The target was a DUF192 domain-containing protein from Myxococcota, possibly one domain of a longer chain. Its binding site lay mostly on loops, with a nearby helix contributing arginines. Every structure and binding effect described here was computed, and none was measured.

Target sequence: MASEAPPSAPPVAPGTCPKDPGGEGKLAHVRVGFPDARGTPSVDAELVTTSTQIERGLMYRMTMAEDAGMLFRLSERKEHTFWMHNTCLSLDMLFVEDDGLIVGVVERAAPLTDTIRSVGCPSKWVLEVNAGWARRHGVEPGQRLTIPSEARR

Starting minibinder, 92 residues: NSEEEELRKELEEFFRQLAEQMLDEIIASKKPSKYFFEVENEFQLDILKKMFSEEAKKRGLILDFKVEYDPDYDELLVTVKLSDESLEKIRR

Predicted starting complex, target first:
Amino acid sequence: MASEAPPSAPPVAPGTCPKDPGGEGKLAHVRVGFPDARGTPSVDAELVTTSTQIERGLMYRMTMAEDAGMLFRLSERKEHTFWMHNTCLSLDMLFVEDDGLIVGVVERAAPLTDTIRSVGCPSKWVLEVNAGWARRHGVEPGQRLTIPSEARR
Amino acid sequence: NSEEEELRKELEEFFRQLAEQMLDEIIASKKPSKYFFEVENEFQLDILKKMFSEEAKKRGLILDFKVEYDPDYDELLVTVKLSDESLEKIRR
């Protein structure tokens, strides 16, 4: 819905989240560690690797546990662009080099916005987590996260 | 008044559906998961707590809430999880 900027919006109302068309199979889970962050947190991430999985991402999801996320394994090292099409969660996006270096953070990407987001740097991975997660744990560009070996296979 | 009542009903339905989805995920996973929700003010907070507590009660479960003010966004951050007793209950 196109409108003037809404007030600091609550999560998307149920009637506005697009209906899930189905078809998503089970995804593998990997644990992403943050050794440089406050409290050395980790994220239980669903791993997406195929173009179909990557395109769907977290679309249609309305809740996600605090320590959950989605790890996107991208085929090329380049400046990637992400959006919130059909995405009903509010997310932080961490753009990551192949060696785990966090090169940029998009904070609080608003639900259901088709604005193209990028951080101006090449990346090989993107980790999406709940909005505010990065700030709550002191996660910043220049820190490294740990890409587990099972995510690389 | 009718405008305020309509807003309350819309928020109640919304938070009820969020609570249902969260509880279904917790029950299926049986993990001690925490969920974060951001609300603008005490009005929304009260509705969230009401609807989440009602949906948990329907399932015989008790939720714990923690509320913090987030000055960066001028919002309330609500952390929700199953009580320890309820988590033990679903793991049996």

At the start, the binder's first helix lay across target P14, M62 and T63. Binder K34, Y35 and F36 ran alongside the target stretch from T63 to E66, with a backbone hydrogen bond joining K34 to E66. Binder E38 and E75 formed salt bridges with target R108, and binder D72 with target R135. This design was the first baseline.

## Step 1: Y35F and E75R

Carrying Y35F and E75R, the binder was predicted to bind less well than the baseline. Binder Y35 had rested against target T63, M64 and A65, and E75 had paired with target R108. The variant could not be placed reliably. An arginine facing R108 could repel it, but the loss of the tyrosine hydroxyl may also have mattered.

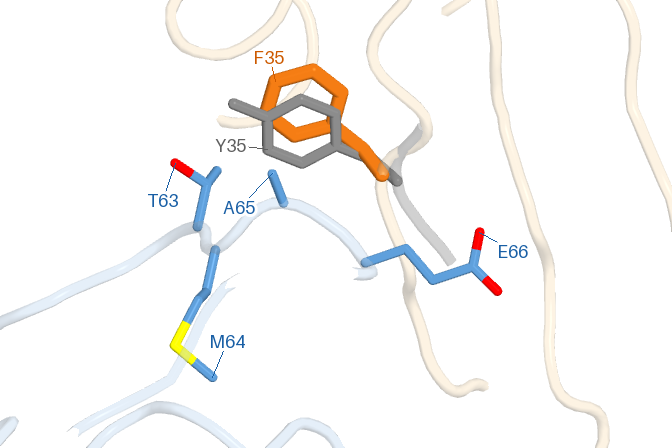
Y35F beside target T63 to E66, with the old side chain gray, the new one orange and target residues blue. The close-ups each come from a single predicted structure, whose polar contacts are dashed; the discussion ignores those that don't recur across predictions.

## Step 2: Y35S and L77R

The Y35S, L77R variant lost a great deal of predicted affinity, and its position on the target was uncertain. Serine removed the ring that had covered target T63 to A65, while L77R put a positive charge where leucine had grazed target R136. Either could have been responsible.

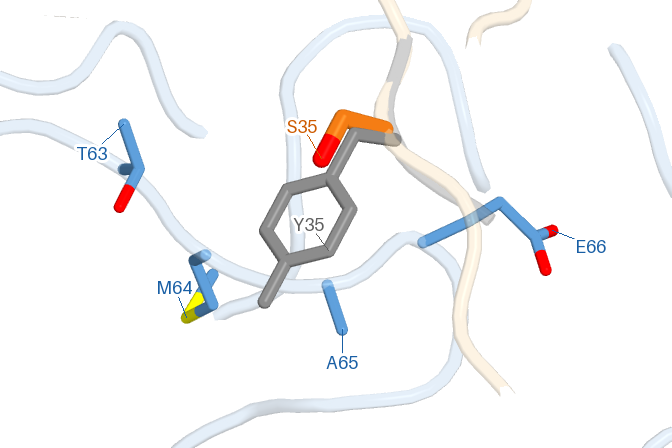
Y35S near target T63 to E66, with the variant overlaid on the earlier pose.

## Step 3: L7V

Per the model, L7V probably did not alter affinity. Neither leucine nor valine at this first-helix position made lasting contact with the target. A hydrogen bond from binder Q21 to target T63 disappeared without evident cost.

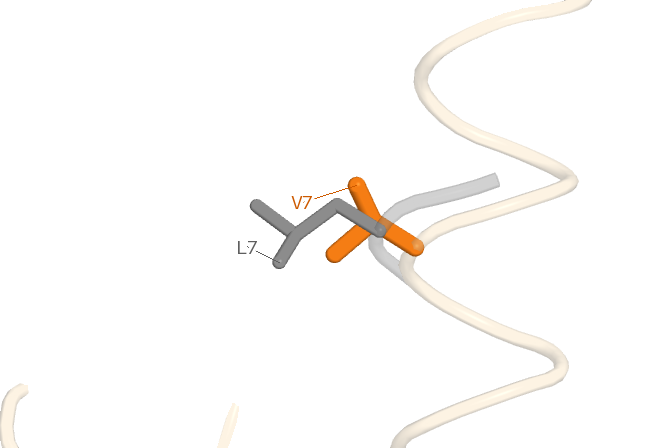
L7V, with no target residue near enough to draw.

## Step 4: E10L and L18M

When E10L and L18M were introduced, the modelled complex was tighter, and it became the baseline. Position 10 made no sustained target contact with either side chain. Binder L18 had touched target M62 and T63, whereas M18 concentrated on M62.

Binder Q17 now also met M62, binder M22 met T63, and binder Y73 hydrogen-bonded to target R135, although Q21 lost its hydrogen bonds to T63. A flexible methionine may have let the helix settle more snugly, but neither substitution was tested alone.

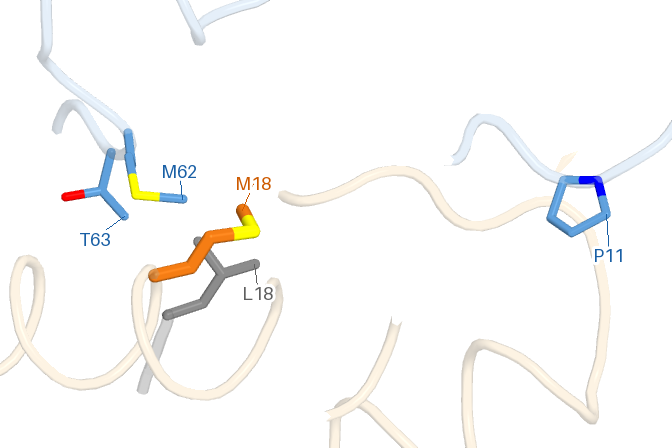
L18M with target P11, M62 and T63.

## Step 5: L7I and E38D

With L7I and E38D, predicted binding was impaired. Binder L7 had by now come against target P11, which isoleucine only brushed. On the first strand, E38 had bridged target R108 and R136, but the shorter aspartate reached only R108. Either loss might have contributed, and a new hydrogen bond from binder Q21 to the backbone of target Y60 did not compensate.

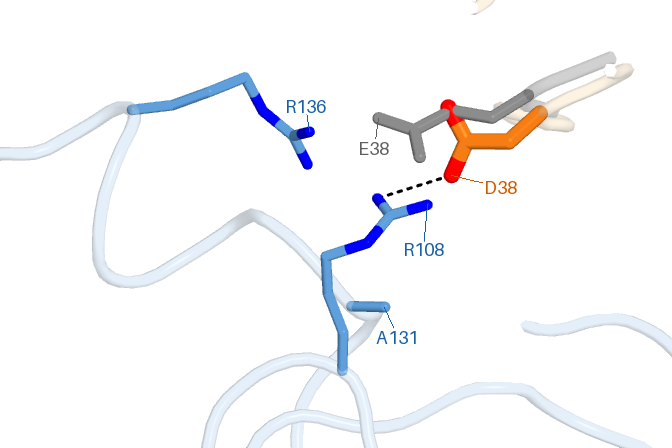
E38D with target R108, A131 and R136.

## Step 6: L7V

The L7V variant of this newer baseline kept its computed affinity. Valine gave up the contact with target P11, and binder F14 lost touch with target P14. The P11 contact thus seemed dispensable, making it a poor explanation for the previous result.

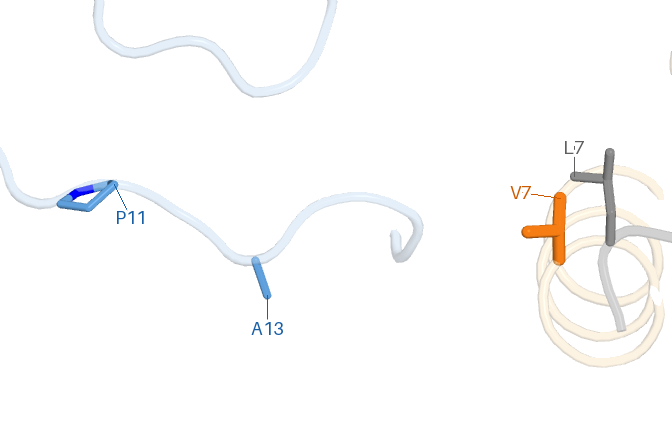
L7V with target P11 and A13.

## Step 7: M22K and S33R

Per the model, M22K with S33R probably lowered affinity sharply. Binder M22 had leaned on target T63, and loop residue S33 had skimmed target A65. No dependable arrangement emerged for the variant. Long, positive side chains may have fitted poorly against these uncharged residues, though their separate effects were unknown.

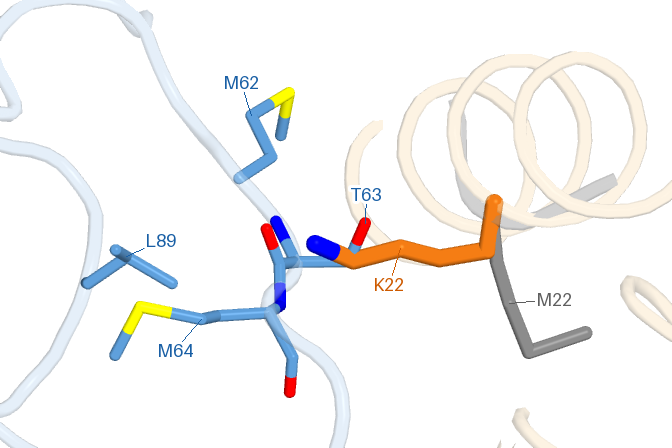
M22K near target M62, T63, M64 and L89, with the variant overlaid on the earlier pose.

## Step 8: E38A and Y73E

When E38A and Y73E were introduced, the predicted complex was about as tight as before. Alanine gave up the salt bridges to target R108 and R136 and only grazed target A9 and P11. Binder Y73 had hydrogen-bonded to target E107 and R135 and lain against R108 and R135; glutamate instead formed a salt bridge with R108.

The binder shifted, bringing its L11 onto target P14 and taking its D72 out of close contact with R135. The new acid may have stood in for the one removed.

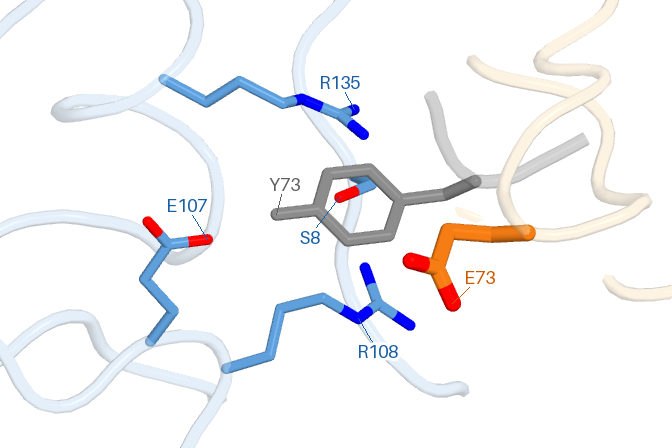
Y73E with target S8, E107, R108 and R135.

## Step 9: L11I

Carrying L11I, the binder was essentially unchanged in predicted binding. Leucine at this helix position had no consistent target partner, and isoleucine only just reached target P14, apparently too lightly to matter.

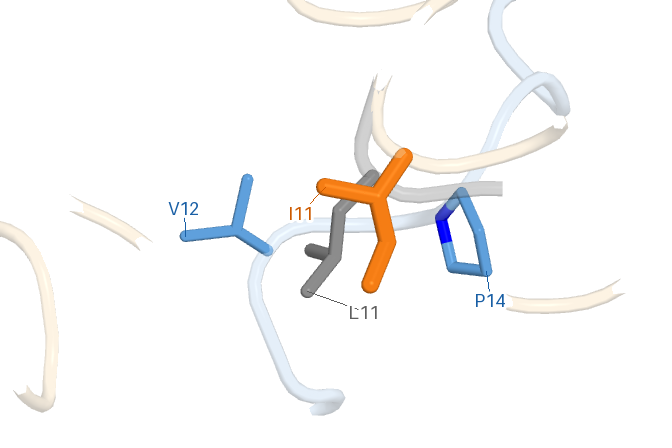
L11I with target V12 and P14.

## Step 10: E40Q

The E40Q variant kept its modelled affinity. The glutamate, in a binder loop, had skimmed target A9, P10 and P11, which offered no charged partner. Glutamine made no lasting contact. Binder Y73 also lost its hydrogen bond to target R135, with no apparent penalty.

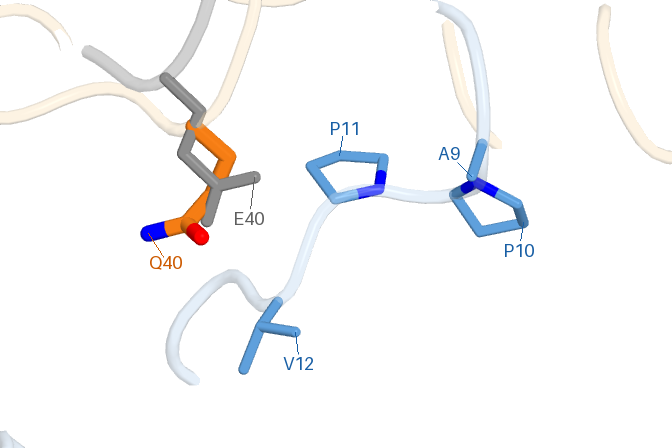
E40Q with target A9 to V12.

## Step 11: F14Y

Per the model, F14Y probably boosted affinity, and it was carried into the baseline. The phenylalanine, on the first helix, had contacted target P14 and M62; tyrosine retained M62. Elsewhere, binder D70 gained a salt bridge to target R135, while binder Y73 lost its hydrogen bonds to E107 and R135. The hydroxyl may have suited a partly exposed location, but it showed no hydrogen bond to the target, and the contacts did not clearly explain the gain.

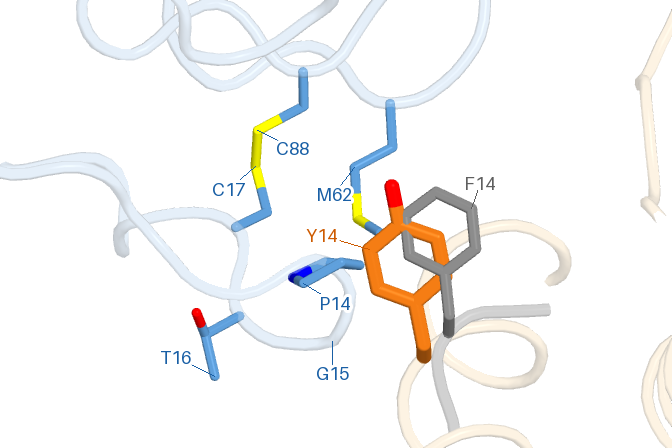
F14Y with target P14 to C17, M62 and C88.

## Step 12: E25R

When E25R was introduced, the computed complex was weaker. Binder E25, on the first helix, had hydrogen-bonded to target T63. Arginine lost that bond and brought its charge close to target R61, suggesting repulsion. Binder M18 gained contact with T63, but the salt bridge from binder D70 to R135 vanished.

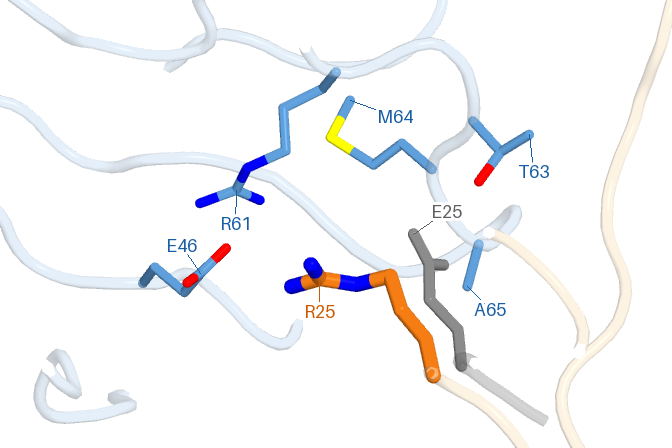
E25R with target E46, R61 and T63 to A65.

## Step 13: E25L

Carrying E25L, the binder was impaired in predicted binding. Leucine could not hydrogen-bond to target T63 and made only glancing contact with it. Since leucine is uncharged, repulsion could not explain both losses at this position; both had removed a hydrogen-bond acceptor.

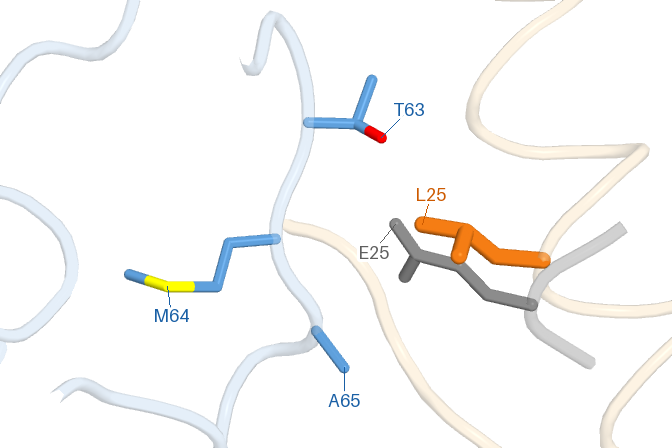
E25L with target T63, M64 and A65.

## Step 14: E25N and E38Y

The E25N, E38Y variant roughly kept its predicted affinity. Asparagine only brushed target T63, and tyrosine lay against target R108 in place of the salt bridge. Binder Q21 gained contact with target R61 and a hydrogen bond to the T63 backbone, and binder Y73 bonded to target E107. Binder D70 and D72 lost their salt bridges to R135.

The E25 hydrogen bond was therefore not indispensable. A small polar residue may have been acceptable there, or the other changes may have offset its cost.

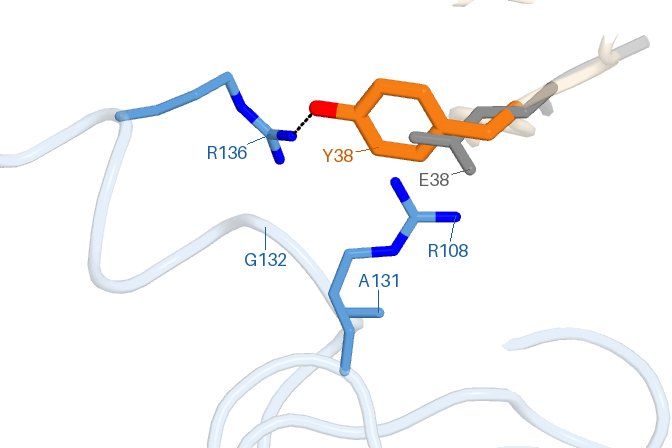
E38Y with target R108, A131, G132 and R136.

## Step 15: F36L

Per the model, F36L probably raised affinity, and it joined the baseline. On the binder's first strand, phenylalanine had touched target E66 and R136, while leucine touched only E66. The salt bridge from binder D70 to R135 was lost too. A smaller side chain may have let the strand sit more comfortably, but the contacts alone did not account for the improvement.

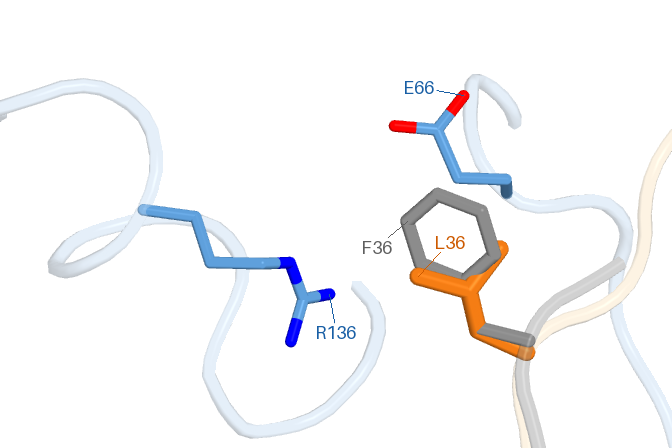
F36L with target E66 and R136.

## Step 16: L7V

When L7V was introduced into this baseline, the modelled complex was no different in strength. Leucine now rested on target P10, and valine lost that contact, again suggesting that this end of the helix contributed little.

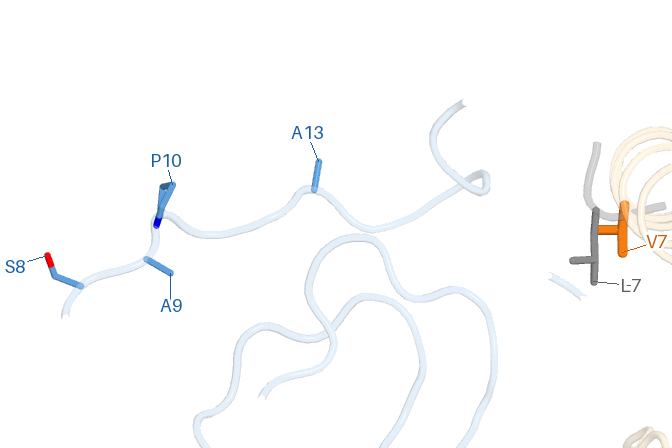
L7V with target S8, A9, P10 and A13.

## Step 17: L7V and M51I

Carrying L7V and M51I, the binder was about unchanged in predicted binding. Valine again let go of target P10. Position 51, on the binder's second helix, did not engage the target as either methionine or isoleucine.

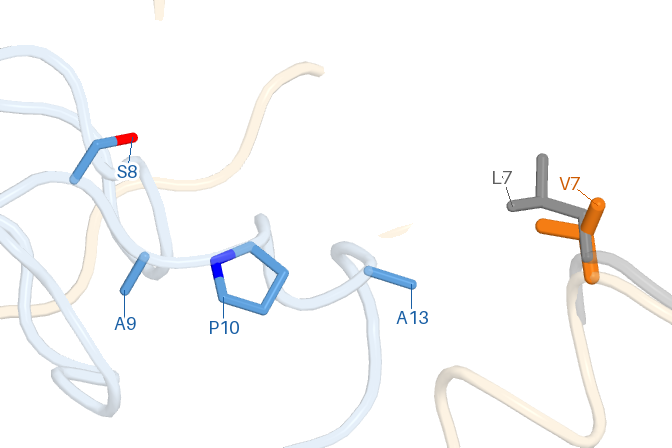
L7V in the double variant, with target S8, A9, P10 and A13.

## Step 18: N41D

The N41D variant kept its computed affinity. The asparagine, in a binder loop, had made only faint contact with target S8, and the added negative charge found no lasting partner.

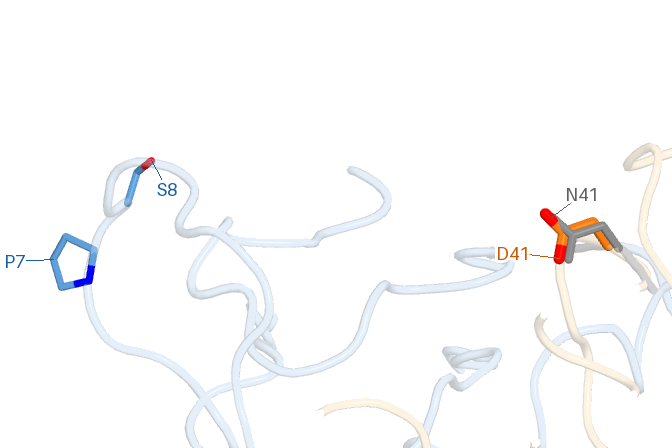
N41D with target P7 and S8.

## What the predictions favored

The best design came from step 15 and carried E10L, F14Y, L18M and F36L. It was predicted to bind far better than the starting design, with a confidently modelled interface.

Final sequence: NSEEEELRKLLEEYFRQMAEQMLDEIIASKKPSKYLFEVENEFQLDILKKMFSEEAKKRGLILDFKVEYDPDYDELLVTVKLSDESLEKIRR

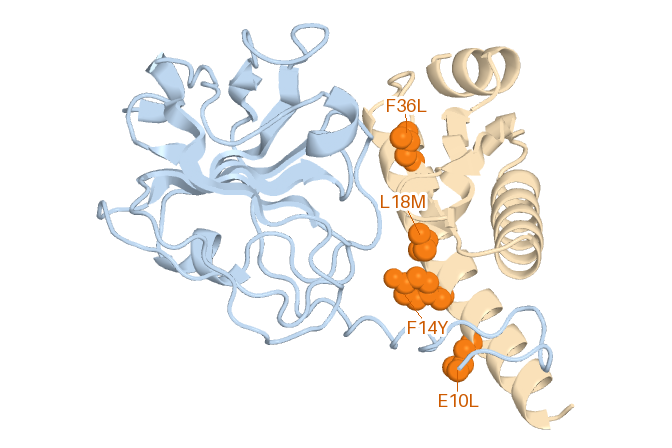
The final complex, with the target pale blue, the binder pale orange and the substituted side chains as orange spheres.

The predictions favored a helix that covered target M62 and T63 with uncharged side chains: binder Y14, Q17, M18 and Q21 against M62, and M22 against T63. Tyrosine was preferred to phenylalanine at position 14. On the neighbouring strand, the aromatic Y35 lay along target T63 to A65 and F37 met T63, while leucine was preferred to phenylalanine at position 36, beside the backbone bond from K34 to target E66.

The target's arginines were met by acidic or aromatic groups: binder E38 and E75 paired with R108, E38 also reached R136, and D72 and Y73 met R135. Individual salt bridges appeared exchangeable, and binder positions 7, 11, 40, 41 and 51 tolerated conservative changes.

The predictions argued against arginine or leucine at position 25, although the glutamate's hydrogen bond to T63 was not evident in the final model. With less certainty, because the substitutions came in pairs, they also discouraged replacing Y35, shortening E38 to aspartate, and placing positive charge at binder positions 22, 33, 75 or 77.